# Side-chain changes in a minibinder against a bacterial cell wall-associated hydrolase

The target was a bacterial cell wall-associated hydrolase, possibly a single domain of it.

Target sequence: MIDIPPHFFEVTYQGAHYPGSPKVNGLQGGANCQVFAYELLRHHGLKVPDFRSSDLWEDTIHTQQVTHLQPLDILLWNKTPNSWGAHVGVYIGNNQAVHLSKVNHTAVIWTLEHFLEQPAYKVFIGAKRILNNDA

Starting binder: SSPAEQLAPAMIIIVREKAGDARGTERHERAVQRAASRRNFKRFERAMRRLIRAAGVPEKTARRMMRAVRKQSREIRRELRAKGGRHTD

A model of the two together, with the target as the first chain:
């Protein structure tokens, strides 16, 4: 079971709080889906660059694409196969991912099939794993 | 890699996570990958159905998965038609 501190479920969606935004200070004041995911990964000791979704998907230095999921892998979805603007969540095992979205306002845990039933997430782009933790 | 070539790995991931340690699925995974690489979406959908069946996925979940497979196929076909079906990537 992946530890998700209760305050992660109290974070509200805030689109202006994207990776690299000067407004971002951890989860204070809200987060978009990426900031939320990266903060959860950092809580678990993983170092995650402030990638936007397409940079995350295309990166081969700090992350790798994987075909067998492990807890703390980052999952990407979009309306199309394009990684630009893709939604992200964190795999927590047992066919489930946690994610923060504008529609849900706060974080929720869904099964992988549930994502694909949503119009915004109907294309599963794939999974990324953080390479090495140099803490 | 192109959107069509990424379709097979992504859908295989979802089946693997639902099925766990199902045996006898590798040949079906290869068939899915071949169909996707050839952009044969009819064969891709058929191979995916066979993979899901071989993995022992419960019928209710299998129907949900196949709906997603068909949606992804349509989106990729739409993307390829919009770009003329040719890419330098």
């Amino acid at each position: 079971m992946i530890d998700i501190p209760p305050h992660f479920f109290e974070v509200t969606y805030q689109g202006a709080h994207y990776p690299g935004s000067p407004k971002v200070n951890g989860l204070q004041g809200g987060a978009n889906c990426q900031v939320f995911a990266y903060e959860l990964l950092r809580h678990h000791g993983l170092k995650v660059p402030d990638f936007r979704s397409s940079d995350l998907w295309e990166d081969t230095i700090h992350t790798q694409q994987v075909t067998h999921l492990q807890p703390l892998d980052i999952l990407l979805w979009n309306k199309t196969p394009n990684s630009w603007g893709a939604h992200v969540g964190v795999y927590i095992g047992n066919n489930q991912a946690v994610h923060l979205s504008k529609v849900n306002h706060t974080a929720v845990i869904w099964t992988l099939e549930h994502f694909l039933e949503q119009p915004a997430y109907k294309v599963f782009i794939g999974a990324k794993r953080i390479l090495n933790n140099d803490a | 890699s192109s959107p069509a070539e990424q379709l097979a790995p992504a859908m295989i991931i979802i089946v693997r996570e639902k099925a766990g340690d199902a045996r006898g699925t590798e040949r079906h995974e290869r068939a899915v990958q071949r169909a996707a690489s050839r952009r044969n979406f009819k064969r891709f959908e058929r191979a995916m159905r066979r993979l899901i069946r071989a993995a022992g996925v419960p019928e209710k979940t299998a129907r949900r998965m196949m709906r997603a497979v068909r949606k992804q196929s349509r989106e990729i076909r739409r993307e390829l038609r919009a770009k003329g079906g040719r890419h330098t990537d």

All structures and outcomes here were computed, and none was measured.

## Step 1: R64L and R67P

On binder helix 4, R64 formed a salt bridge with target E117, while R67 had no lasting contact. R64L with R67P left the predicted hold looser than that of the start, which remained the working design. No reliable binding position emerged. Losing the bridge may have hurt, as may putting proline inside a helix.

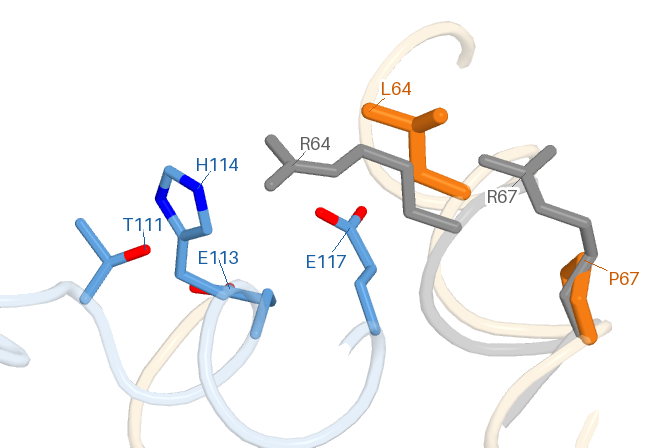
R64L and R67P overlaid on the earlier pose near target E113, H114 and E117, with old side chains gray, new ones orange and target residues blue. Here and below, any dashes link polar atoms that lie close in one sampled model; the text counts only contacts that most of the models share.

## Step 2: A10L and T61E

Binder A10, on helix 1, rested against target F124, and binder T61, on helix 4, grazed target E113. The binding prediction for A10L with T61E was essentially unchanged, and neither was kept. The binder shifted, its leucine reaching target L116 as well as F124, while its new glutamate lay near target E113. Charge repulsion may have offset better hydrophobic packing.

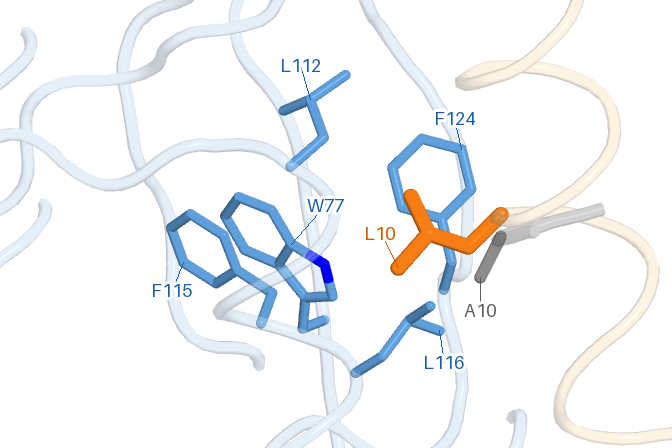
A10L near target L116 and F124, with the old binder overlaid on the new pose.

## Step 3: I14Q and K18H

On helix 1, binder I14 lay against target L116 and F124, and binder K18 brushed target N95 and E113. With I14Q and K18H, predicted affinity decreased, so the pair was dropped. The modelled complex was uncertain. Polar glutamine probably suited the hydrophobic patch poorly, though it was not tested alone.

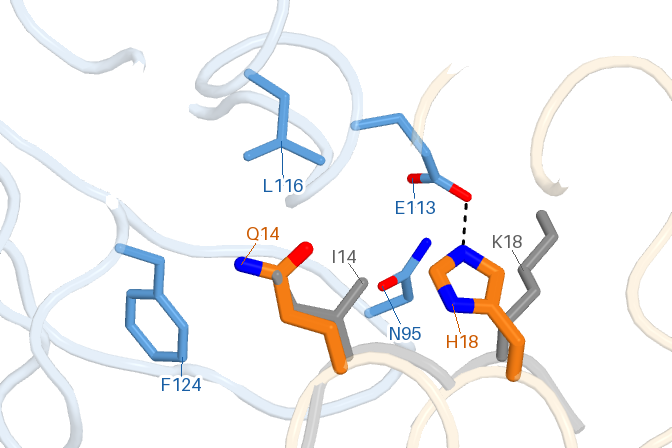
I14Q and K18H with target N95, E113, L116 and F124.

## Step 4: Q6F and R67D

Binder Q6, on helix 1, touched target W57, while binder R67 had no regular partner. Q6F with R67D loosened the modelled hold and was set aside. The binder could not be placed reliably. Phenylalanine may have been too rigid or nonpolar here, and aspartate tends to weaken helices.

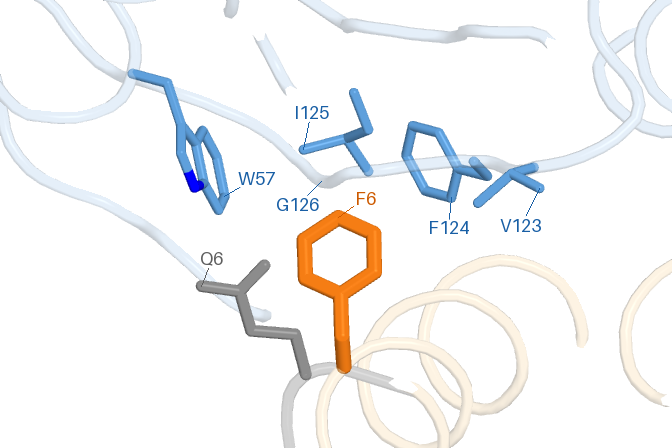
Q6F with target W57, V123, F124 and I125.

## Step 5: M65A and Q72W

On helix 4, binder M65 made no persistent target contact, and binder Q72 leaned on target V123. The binding prediction for M65A with Q72W was a loss, and the working design stood. No clear pose was found. Tryptophan may have crowded the interface, or the binder's own fold may have needed the methionine.

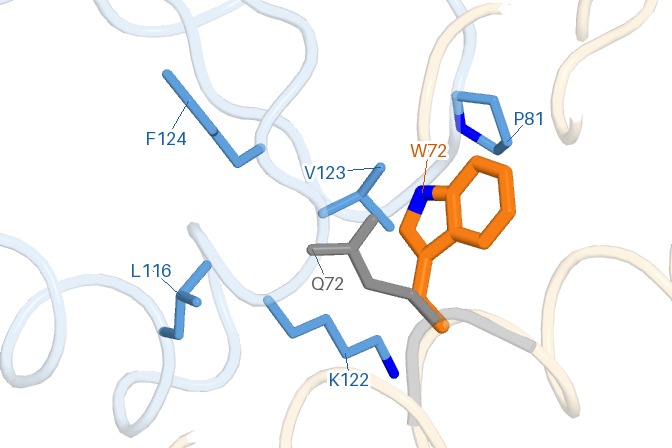
Q72W overlaid on the earlier pose near target K122, V123 and F124.

## Step 6: P3E and E17Q

On helix 1, binder P3 touched target P81, while binder E17 contacted target L69, Y91 and L112 and hydrogen-bonded to that tyrosine. After P3E and E17Q, computed affinity roughly held, and neither was retained. Binder position 3 lost its contact, but Q17 still met target L69 and bonded to target Y91. This suggested that hydrogen bonding mattered more there than charge.

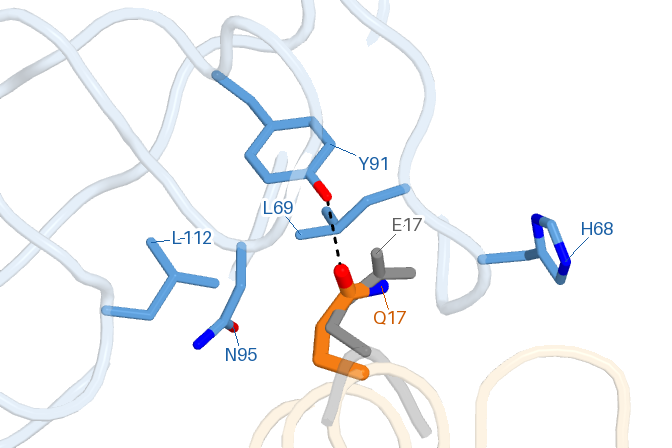
E17Q with target L69, Y91 and L112.

## Step 7: Q72R and E75R

Binder Q72 and E75, on helix 4, both touched target V123, and E75 formed a salt bridge with target K122. Q72R with E75R left the expected hold looser than the working design's and was discarded. The binding geometry was unresolved, but the arginines plausibly replaced attraction to that lysine with repulsion.

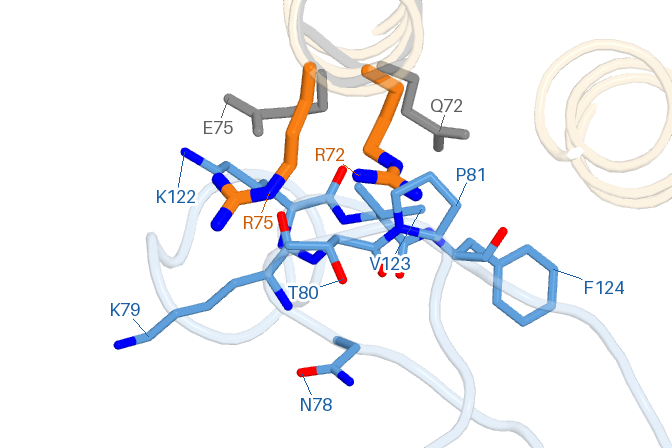
Q72R and E75R overlaid on the earlier pose near target K122 and V123.

## Step 8: A4L and R16Q

On helix 1, binder A4 had no stable contact, whereas R16 lay against target H68 and hydrogen-bonded to it and to the target T67 backbone. The computed binding call for A4L with R16Q was a loss, so neither stayed. Without a trustworthy pose, the contacts could not explain the result.

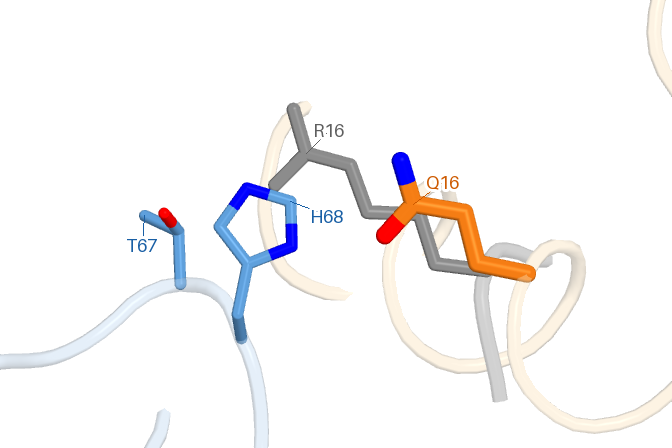
R16Q with target T67 and H68.

## Step 9: I14K and E75W

Binder I14 covered target L116 and F124, and binder E75 paired with target K122. As a result of I14K and E75W, predicted affinity fell, and the start remained the working design. No convincing complex formed in the model. A charge on the hydrophobic patch and a lost salt bridge were both plausible costs.

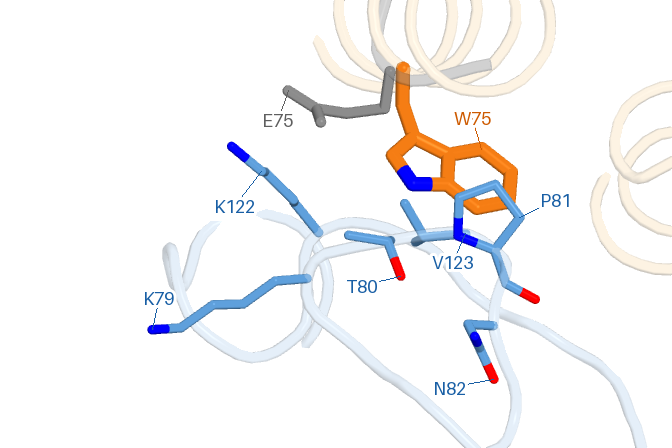
E75W overlaid on the earlier pose near target P81, K122 and V123.

## Step 10: P3R and A10M

Binder P3 met target P81, and binder A10 reached only target F124. P3R with A10M left the predicted hold far tighter, and this variant became the working design.

The binder shifted, and its M10 nestled among target W77, L112, L116 and F124. Binder M11 gained target L116, while binder I14 traded target F124 for L112. The new arginine found no steady partner. Long, flexible methionine probably filled hydrophobic space beyond the reach of alanine or leucine, although no variant separated the two changes.

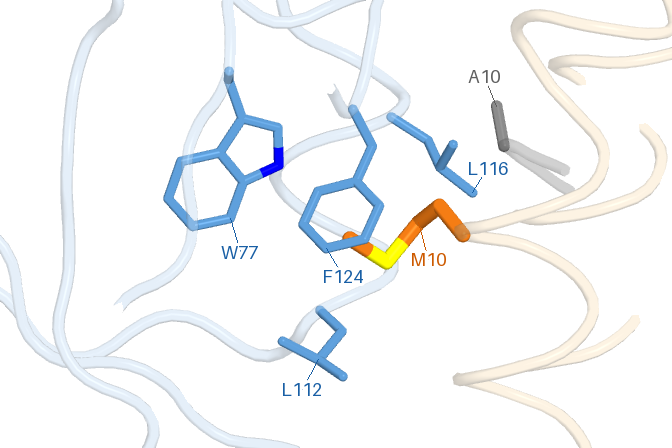
A10M among target W77, L112, L116 and F124, with the old binder overlaid on the new pose.

## Step 11: I14Y and R64V

Binder I14 now touched target L112, E113 and L116, while binder R64 lay along target E113 and H114 and bridged to E117. The binding prediction for I14Y with R64V was a large loss, and both were dropped. The binder's placement became doubtful. Tyrosine may have been too bulky, while valine could not form the bridge and favors helices less.

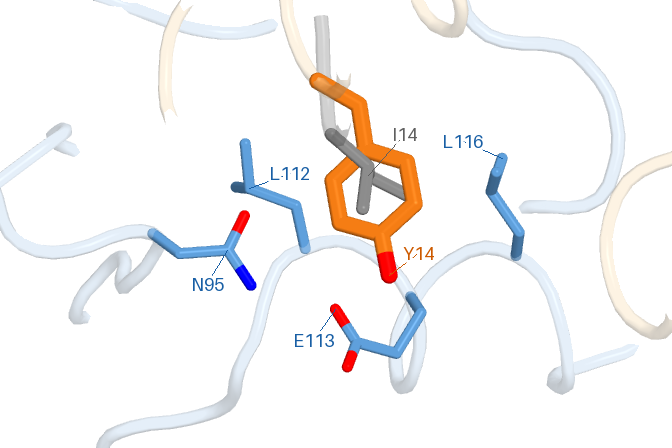
I14Y with target N95, L112, E113 and L116.

## Step 12: I13L and E17R

On helix 1, binder I13 sat against target L69 and F124, and binder E17 hydrogen-bonded to target Y91. With I13L and E17R, modelled affinity decreased sharply, so the working design stood. No dependable pose resulted. Arginine's side chain cannot accept a hydrogen bond as glutamate and glutamine can, which may have mattered, as may leucine's different branching.

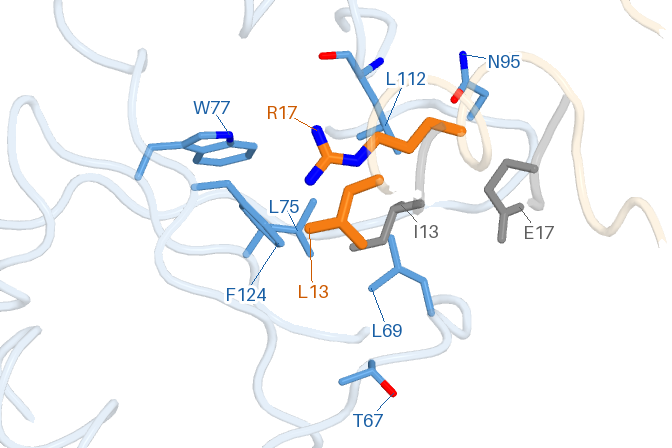
I13L and E17R overlaid on the earlier pose near target L69, N95 and F124.

## Step 13: R16M and R63E

Binder R16 bonded to the target T67 backbone and touched target H68, while binder R63, on helix 4, had no consistent contact. R16M with R63E left the computed hold far looser and was not kept. The variant had no well-defined position on the target, leaving the cause unclear.

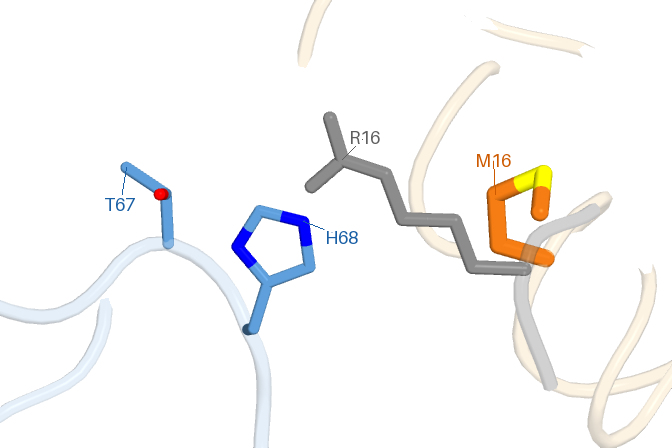
R16M overlaid on the earlier pose near target T67 and H68.

## Step 14: I13F and T61K

Binder I13 contacted target L69 and F124, and binder T61 now hydrogen-bonded to target E113. The predicted binding call for I13F with T61K was a heavy loss, and the pair was discarded. No secure fit was found. The ring may have overfilled a space suited to isoleucine, though losing threonine's bond could also have contributed.

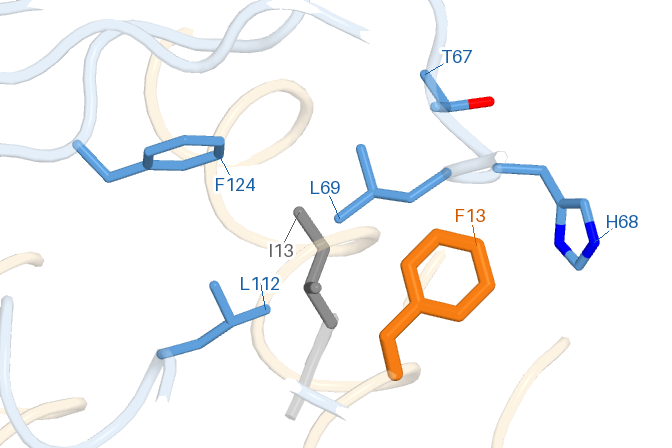
I13F with target L69, L112 and F124.

## Step 15: E17V and R67K

Binder E17 bonded to target Y91, and binder R67 now formed a salt bridge with target E117. Following E17V and R67K, expected affinity dropped steeply, and neither was carried forward. Valine touched target N95 but lost the tyrosine bond, and lysine did not maintain the bridge despite its charge. Either missing polar link could have been responsible.

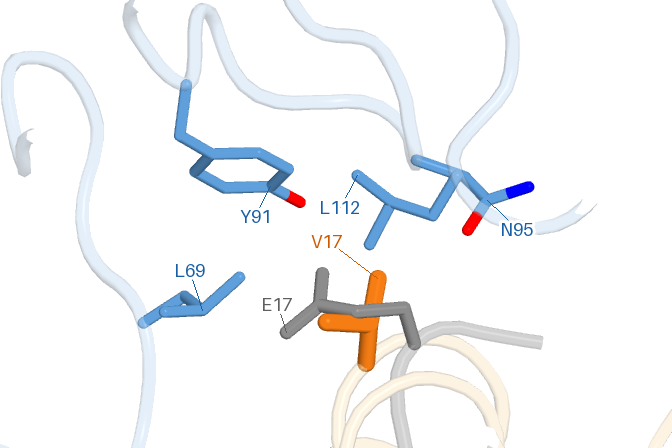
E17V with target L69, Y91 and N95.

## Step 16: R16H and A68L

Binder R16 engaged target T67 and H68, and binder A68, on helix 4, touched target L116. R16H with A68L tightened the predicted hold, giving a new working design.

Histidine made no lasting contact, so the arginine's bond was dispensable here. The binder shifted, bringing its L68 against target E113 and its R3 against target K122 and V123, while binder M10 lost target W77. The larger leucine may have favored this seating, but the contacts did not fully explain the gain.

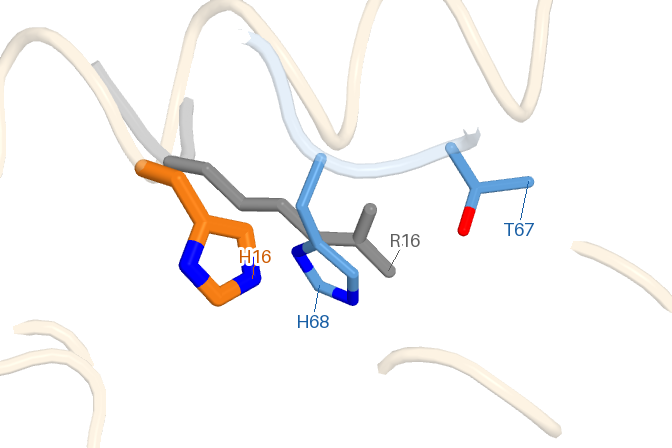
R16H with target T67 and H68.

## Step 17: R3D and L7Y

On helix 1, binder R3 rested on target V123 and K122, despite sharing the lysine's charge, and binder L7 skimmed target L116. The binding prediction for R3D with L7Y was a large loss, so both were rejected. The pose was indeterminate. Aspartate offered a complementary charge but may have been too short to pack, or tyrosine may have crowded the interface.

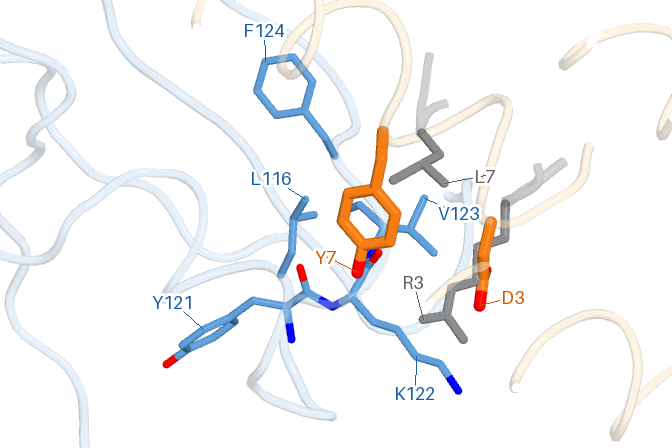
R3D and L7Y overlaid on the earlier pose near target L116, K122 and V123.

## Step 18: Q6R and K18H

Binder Q6 touched target V123 and hydrogen-bonded to the backbone of target F124 and I125, while binder K18 formed a salt bridge with target E113. As a result of Q6R and K18H, predicted affinity increased, and both joined the working design.

Arginine preserved glutamine's contacts, histidine hydrogen-bonded to target N95 and E113, and binder E17 gained a bond to the target N95 backbone. This polar network probably helped. K18H had also appeared in step 3, which pointed toward I14Q as the cost there, though the backgrounds differed.

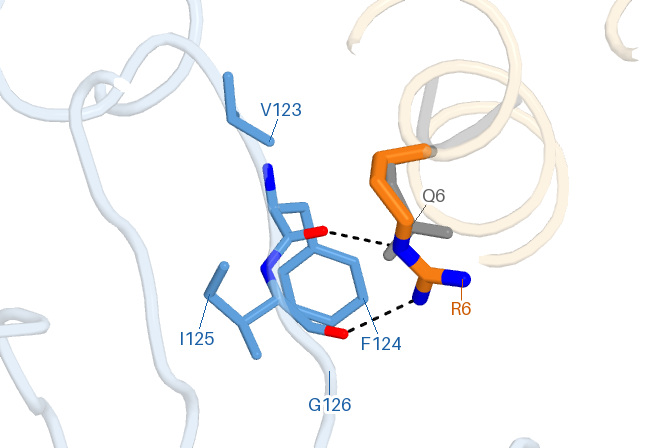
Q6R with target V123, F124, I125 and G126.

## The best design and what the predictions favored

The step 18 variant ranked best, with predicted binding far better than the start's. It carried P3R, Q6R, A10M, R16H, K18H and A68L.

Final binder: SSRAERLAPMMIIIVHEHAGDARGTERHERAVQRAASRRNFKRFERAMRRLIRAAGVPEKTARRMMRLVRKQSREIRRELRAKGGRHTD

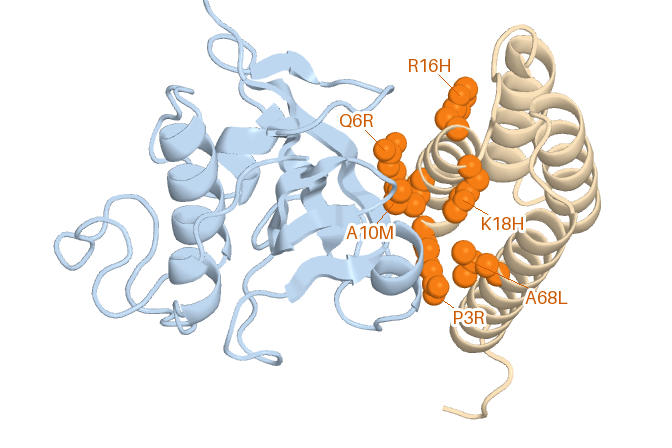
The whole final complex, with the target pale blue, the binder pale orange and side chains that differ from the start as orange spheres.

The predictions favored a hydrophobic center on binder helix 1, with flexible methionine at 10 and isoleucines at 13 and 14 covering target L69, L112, L116 and F124. Around it they favored hydrogen bonds: a long donor at binder 6 for the target F124 and I125 backbone, an acceptor at binder 17 for target Y91, and histidine at binder 18 for target N95 and E113. At the edges, binder R3 and L68 added packing, binder Q72 bonded to the target L116 backbone, and binder E79 paired with target K122.

Because changes came in pairs, individual preferences remained inferences. On the binder, the predictions disfavored polar, charged or aromatic replacements at 14, aromatic rings at 6, 7 or 13, valine or arginine at 17, arginine or tryptophan at 72 and 75, and proline within helix 4.